Engineer: The target is the peptidase M15A C-terminal domain-containing protein from Microbulbifer, possibly just one domain of it: MTHTTGQAVDVSVAVGGAHQLIKIALEEGFTGIGVKQKGPIKKRFIHLDDLESIPGERARPTVWSY

The starting design is a 91-residue minibinder: SRTFKERFLSLFVFLLDYMRKNGSSVSALKSFSKNLQNAAKGKNKALDDRIKALPGGPAAAKDKKKFEKAKIDPEEFTRALEKVIAEAEAQ

Co-folded model of the target and the binder:
């Protein structure tokens, strides 16, 4: 998965903190944003990576939800 | 353009500073800073393990350089995080 590249991180953050993290991540050039913002607050996170598109395999930049 | 390690540093220094500006206690900031430092060491360890697993010879040289460049400088990272904590302690 994306974490095996060494170019990905998951950040435990929710609500306003998640919104601010995404803003800064876009400014810092992260290209992959995975959103887990449902369920208990302590289980919420944002996935970030700076990977490139690979045709037929993954698209970047993009956002997804879990 | 910027490397992953540069983005990683900027992101987490900003996030810790955001927590400070939004009223997190010094204790909470120190705890989170420690977790971030441990996470950086864990990522460096994982990269070192990948380097160790590379085959020998010139085919692996590009991958080795890529993995070495992705490593977080733990002293630089700690220094940047400690500046944020010092600001919180001065408040």
């Amino acid at each position: 998965m994306t974490h095996t590249t060494g170019q990905a991180v998951d950040v435990s953050v929710a609500v306003g903190g998640a919104h601010q993290l995404i803003k800064i991540a876009l400014e810092e050039g992260f290209t992959g944003i995975g959103v887990k913002q449902k369920g208990p607050i302590k289980k919420r996170f944002i996935h970030l990576d700076d990977l490139e598109s690979i045709p037929g395999e993954r698209a970047r930049p993009t956002v997804w939800s879990y | 353009s910027r490397t992953f390690k540069e983005r990683f540093l900027s992101l987490f220094v900003f996030l810790l500073d955001y927590m400070r500006k939004n009223g997190s206690s010094v204790s909470a900031l120190k705890s989170f800073s420690k977790n971030l430092q441990n996470a950086a060491k864990g990522k460096n360890k994982a990269l070192d393990d990948r380097i160790k697993a590379l085959p020998g010879g010139p085919a692996a040289a590009k991958d080795k350089k890529k993995f070495e460049k992705a490593k977080i400088d733990p002293e630089e990272f700690t220094r940047a995080l400690e500046k944020v904590i010092a600001e919180a302690e001065a408040q």

What is the site like?

Analyst: It combines a target helix carrying Q20, L21, I24 and E28, strand residues including V9, V11, L48 and D49, and loop residues such as G6, F30 and D50. Binder helix 1 makes most of the starting contacts. All structures and binding outcomes here are computer predictions, with no lab measurement behind them.

Engineer: Each step edits the baseline, the best binder so far. The first has F4->Y and R50->P. Binder F4 packs on target Q7, A8, F30 and D50, and R50 hydrogen-bonds to the target's T4 backbone. Is predicted binding worse or better?

Analyst: Worse, and no reliable pose emerges. The added hydroxyl may fit poorly, or proline may disrupt helix 2, but the two cannot be separated.

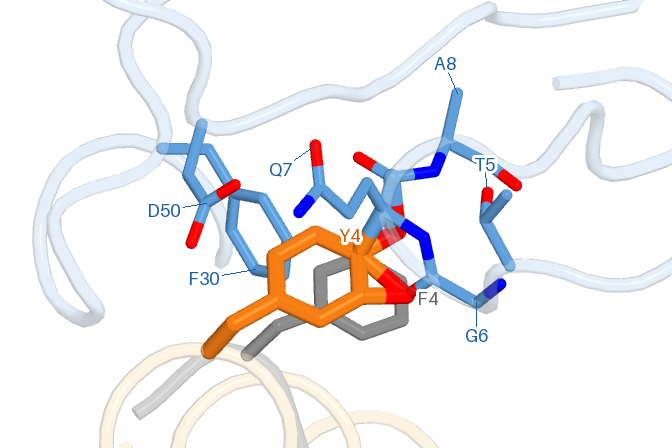
F4->Y near target Q7, A8, F30 and D50, with the old side chain gray, the new one orange and target residues blue. Each close-up shows one of several predicted models, with close polar atoms joined by dashes; the text follows the consensus of the predictions, so the two can differ.

Engineer: In helix 1, L15 only grazes target V11. True or false: L15->M is predicted to favor binding.

Analyst: True, by a wide margin, and it becomes the baseline. M15 packs on target G17, Q20, L21 and I24, though binder F12 leaves target V9 and V11. The longer, unbranched side chain probably reaches a helix surface that leucine misses.

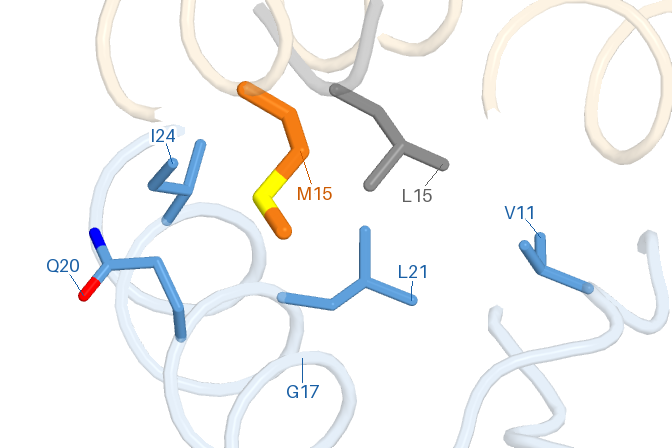
L15->M with target V11, G17, Q20, L21 and I24.

Engineer: In helix 2, N35 packs on target S12 and hydrogen-bonds to its backbone, while R50 now just brushes target T5. Are N35->L and R50->Q likely to hurt?

Analyst: Yes, badly, in the prediction, which gives no dependable pose. Leucine cannot make that side-chain hydrogen bond, but either edit could be responsible.

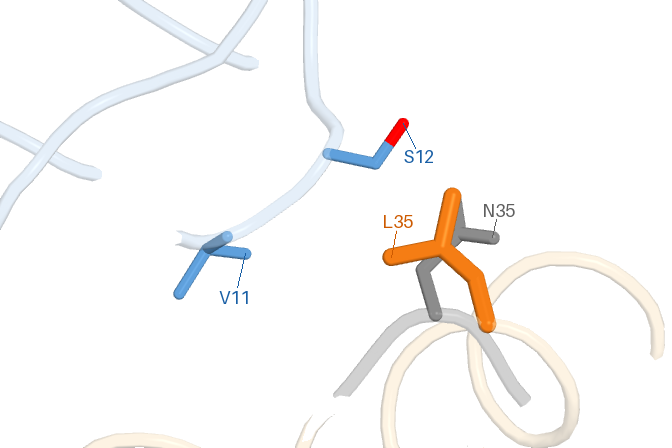
N35->L near target V11 and S12, with the variant laid onto the earlier design's pose.

Engineer: Y18, in helix 1, rests on target Q20. Does Y18->F weaken or strengthen the modelled grip?

Analyst: It weakens it. F18 still rests on Q20, so the local contact offers no explanation. Elsewhere, binder R7 and F14 lose packing on target E28, while F12 gains some on target V11 and L21.

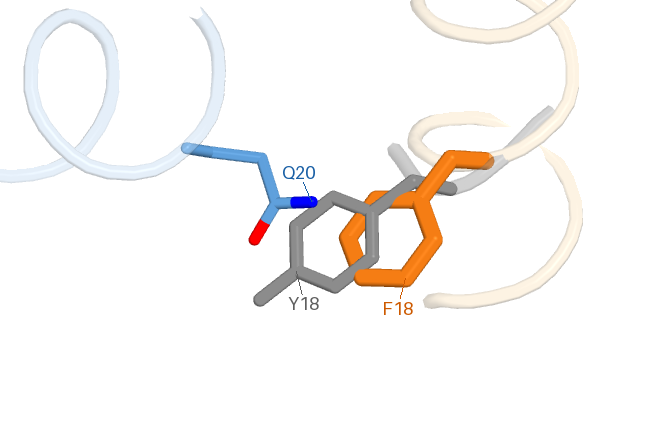
Y18->F beside target Q20.

Engineer: Next come F8->L, L11->I and A39->W. F8 packs on target V9, V11 and F30, L11 on L21, I24, A25, F30 and L48, and A39 on V11. Is predicted binding lower or higher?

Analyst: Much lower, and the pose shifts. L8 keeps only V9, I11 loses I24 and A25, and W39 hydrogen-bonds to target T4. Poorer hydrophobic filling and a bulky tryptophan could both contribute.

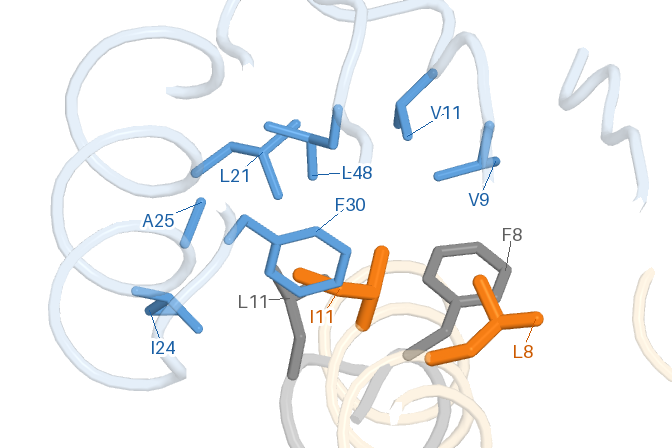
L11->I and F8->L among target V9, V11, L21, I24, A25, F30 and L48.

Engineer: T3 grazes target D50. R7 salt-bridges to D50, hydrogen-bonds to the E28 backbone and packs along E28 to F30. S10 hydrogen-bonds to E28. Do T3->V, R7->H and S10->R tend to improve or spoil binding?

Analyst: They are predicted to spoil it severely, leaving the pose uncertain. Histidine is shorter and mostly neutral, so a lost salt bridge is one plausible cause.

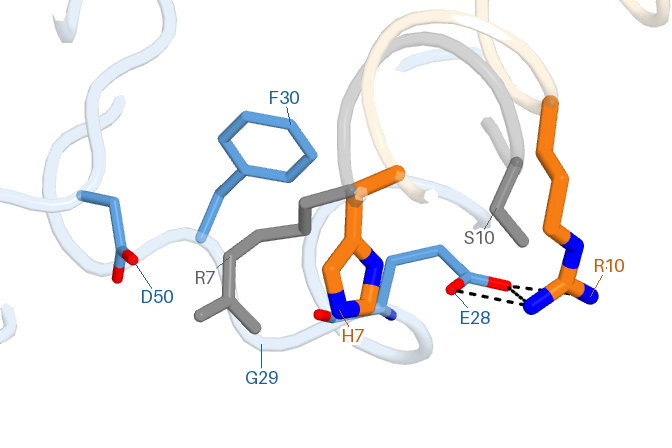
R7->H and S10->R near target E28, G29, F30 and D50.

Engineer: K66, in helix 3, has no lasting contact with the target. Is modelled binding worse or better with K66->V?

Analyst: Worse. V66 merely skims target T5, which does not account for the drop.

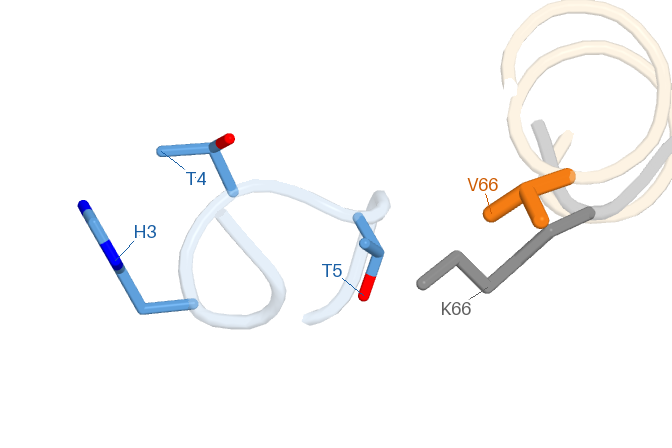
K66->V near target H3, T4 and T5.

Engineer: T3 still grazes target D50, and F4 packs on Q7, A8, V9, F30 and D50. True or false: T3->V with F4->Y would favor binding.

Analyst: False; the prediction strongly disfavors it. V3 has no stable contact, Y4 only brushes D50, and binder R2 loses its bonds to target E28. The pocket may not accommodate a hydroxyl, though the valine could share the blame.

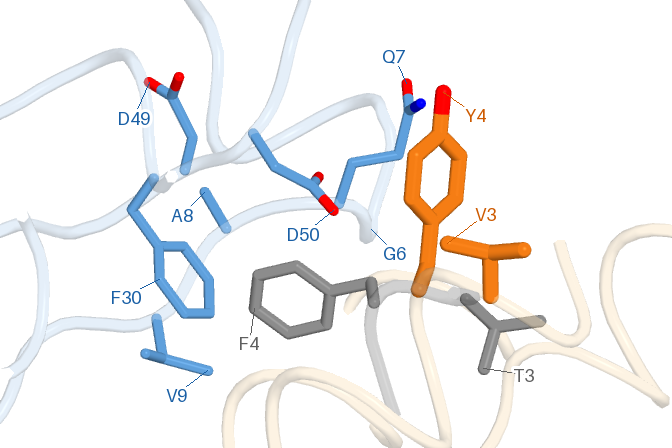
F4->Y and T3->V near target Q7, A8, V9, F30 and D50.

Engineer: F4 sits in that pocket, and L11 lies against target L21, I24, A25, F30 and L48. Are F4->E and L11->R likely to hurt?

Analyst: Yes, predicted binding falls sharply, with no trustworthy pose. Both put charge against largely hydrophobic surface, where shedding water is probably costly.

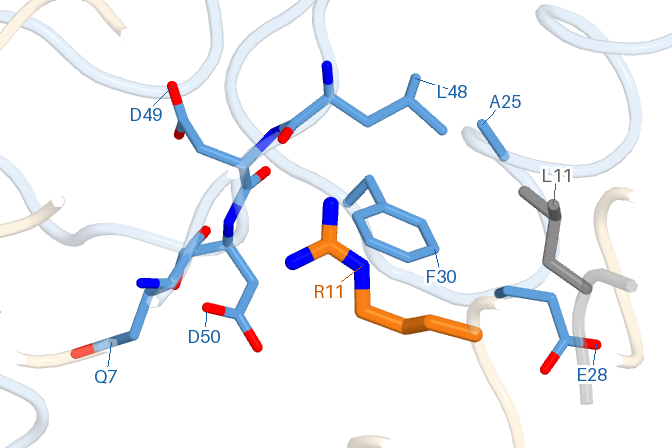
L11->R near target A25, E28, F30 and L48, with the variant overlaid on the earlier design's pose.

Engineer: K43, in helix 2, packs on target G6 and V9 and hydrogen-bonds to the G6 backbone. Does K43->M weaken or strengthen the predicted grip?

Analyst: It weakens it. M43 keeps only the G6 packing, and binder L11 loses target L48. Contacts change in several places, so the missing hydrogen bond need not be the cause.

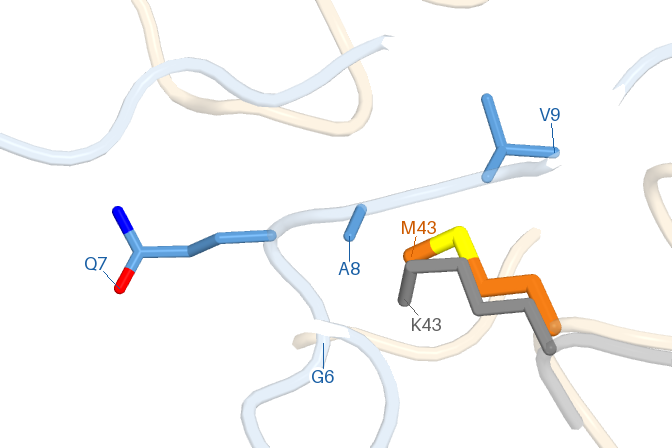
K43->M beside target G6, Q7, A8 and V9.

Engineer: Now take F4->Y with M15->N. F4 fills the pocket by target F30, and M15 covers target G17, Q20, L21 and I24. Is computed binding lower or higher?

Analyst: Far lower, without a credible pose. Asparagine may be too short for methionine's patch. Tyrosine at binder position 4 has also lost in three combinations, which is suggestive but does not isolate it.

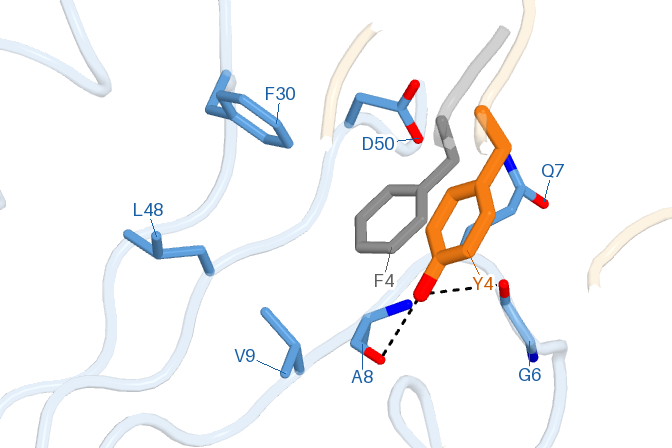
F4->Y near target Q7, A8, V9, F30, L48 and D50.

Engineer: R7 links target D50 and the E28 backbone, F14 packs on I24 and E28, and Y18 on Q20. Do R7->K, F14->K and Y18->F improve or spoil binding?

Analyst: They are predicted to improve it, and all three enter the baseline. K7 keeps the D50 salt bridge and F30 packing, and F18 stays on Q20. K14 retains the old packing and adds a salt bridge to E28. That charge pairing is a plausible source of the gain, since Y18->F lost alone, but it is not tested separately.

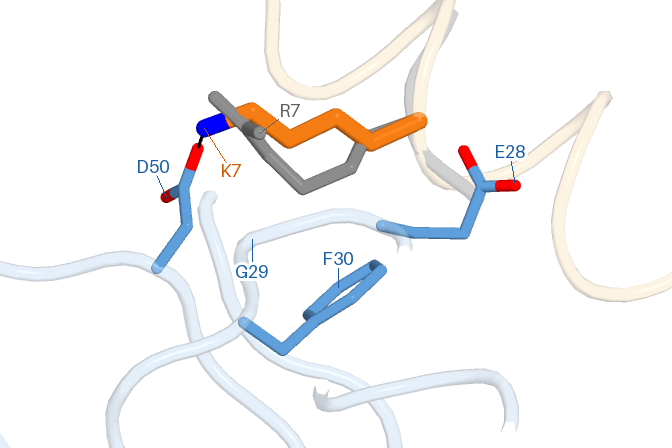
R7->K with target E28, G29, F30 and D50.

Engineer: R2 bonds to target E28 through both its charge and the backbone. L11 packs on target L21, I24, A25 and F30, and F32, in helix 2, on target V11. Is predicted binding worse or better with R2->K, L11->M and F32->L?

Analyst: Much worse. K2 keeps only the salt bridge and L32 loses V11, while M11 holds its contacts and adds target L48. The losses may outweigh that addition, though no edit is individually implicated.

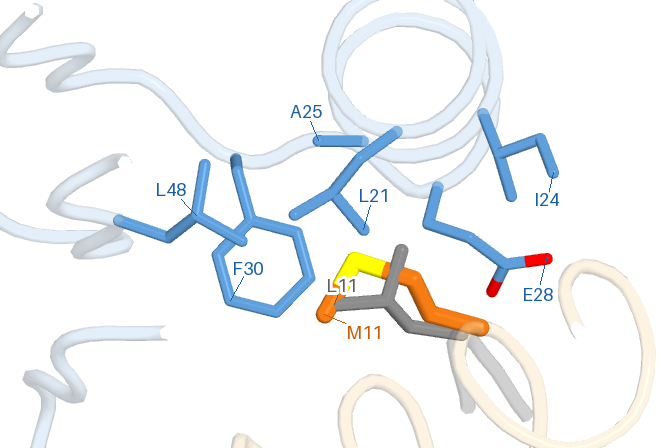
L11->M among target L21, I24, A25, F30 and L48.

Engineer: S10 hydrogen-bonds to target E28, M15 covers its patch around target L21, and K69, in helix 3, makes no steady contact. True or false: S10->R, M15->Q and K69->E would favor binding.

Analyst: False; they are expected to disfavor it. Q15 hydrogen-bonds to the target's G17 and L21 backbone, and E69 stays clear. R10 salt-bridges to E28 while binder R2 loses both its bonds there, perhaps because the arginines compete.

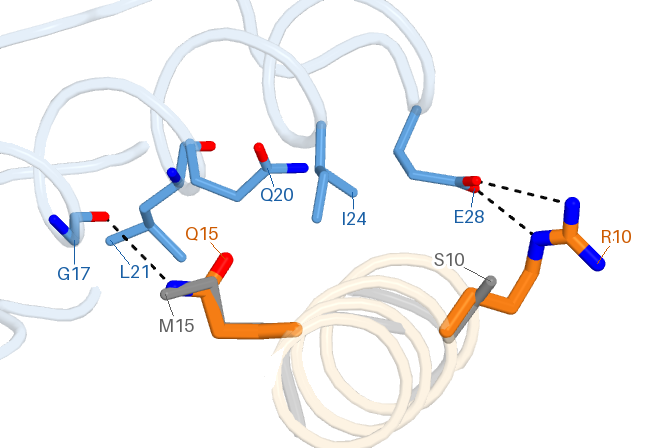
M15->Q and S10->R with target G17, Q20, L21, I24 and E28.

Engineer: F4 occupies its pocket, K7 pairs with target D50, and F18 rests on target Q20. Are F4->I, K7->N and F18->E likely to hurt?

Analyst: Yes, the predicted loss is large. I4 hardly reaches D50, N7 trades the salt bridge for a hydrogen bond to the E28 backbone, and E18 moves to target I24. Losing both the ring in the pocket and the neighboring charge may explain it.

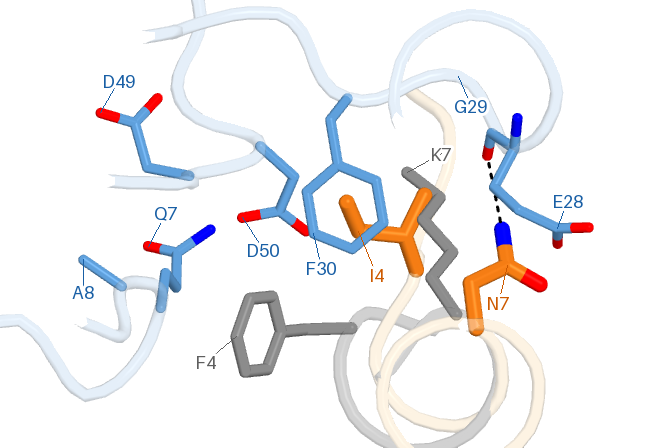
F4->I and K7->N near target Q7, A8, E28, F30 and D50.

Engineer: In this baseline, N35 has no steady contact and K43 hydrogen-bonds to the target's G6 backbone. Do N35->S and K43->V weaken or strengthen the modelled grip?

Analyst: They strengthen it, and both are carried forward. S35 brushes target S12 and V43 packs on G6. Binder A46 gains target T4, R50 moves its hydrogen bond to the T5 backbone, and L11 regains L48. Smaller side chains may let helix 2 settle against the target, and lysine's hydrogen bond looks dispensable.

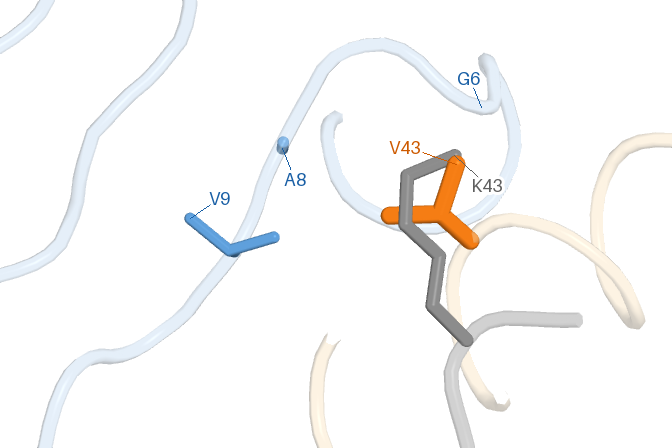
K43->V beside target G6, A8 and V9.

Engineer: M15 still packs on target G17, Q20, L21 and I24. Is predicted binding lower or higher with M15->Q alone?

Analyst: Essentially the same, so methionine stays. Q15 packs on L21 and hydrogen-bonds to the G17 and L21 backbone, which may offset the packing it loses. This hints that the earlier loss with glutamine came from the accompanying edits.

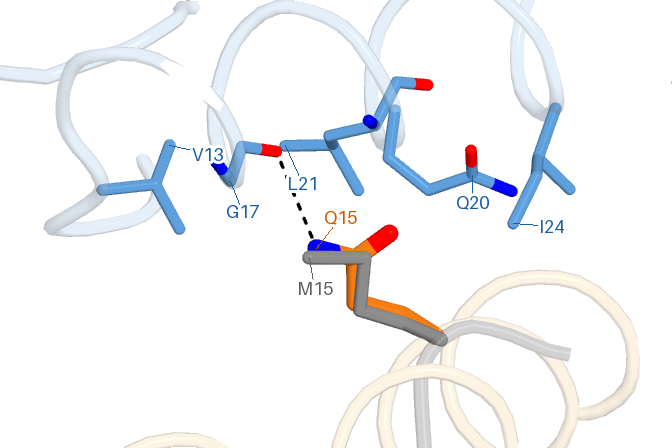
M15->Q with target V13, G17, Q20, L21 and I24.

Engineer: F18 rests on target Q20. Does F18->W tend to improve or spoil binding?

Analyst: Neither, by the prediction, so the baseline stands. W18 adds target G17, but this spot seems to gain little from a larger ring.

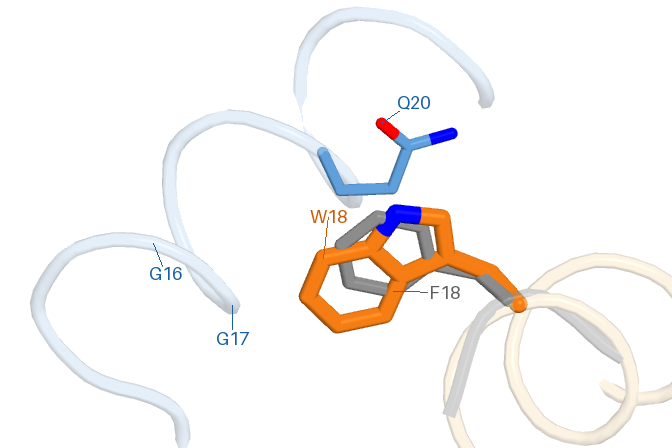
F18->W near target G16, G17 and Q20.

Engineer: Which design is best overall?

Analyst: The one with L15->M, R7->K, F14->K, Y18->F, N35->S and K43->V. It is predicted to bind far better than the start, with a confidently modelled interface: SRTFKEKFLSLFVKMLDFMRKNGSSVSALKSFSKSLQNAAKGVNKALDDRIKALPGGPAAAKDKKKFEKAKIDPEEFTRALEKVIAEAEAQ

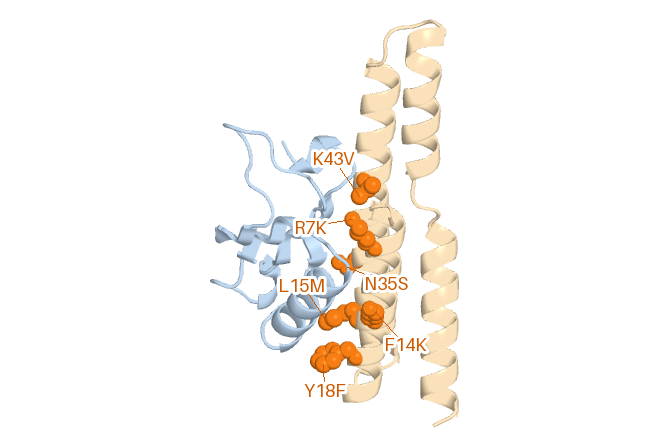
The whole final complex, with the target pale blue, the binder pale orange and side chains that differ from the start as orange spheres.

Engineer: What does this target want from a binder?

Analyst: The predictions favor a hydrophobic face on helix 1: F4 in the pocket by target F30, F8 on V9, and L11 among L21, I24, F30 and L48. Binder position 15 suits a long, unbranched side chain, methionine or glutamine, and position 18 takes phenylalanine or tryptophan about equally. Around that face, they favor binder R2, S10 and K14 at target E28, and a positive charge at binder position 7 for target D50. On helix 2, they favor keeping F32 on target V11, with small side chains at 35 and 43.

They argue against replacing F4 or L11, burying charge there, or adding another arginine beside target E28, although those warnings all come from combined edits.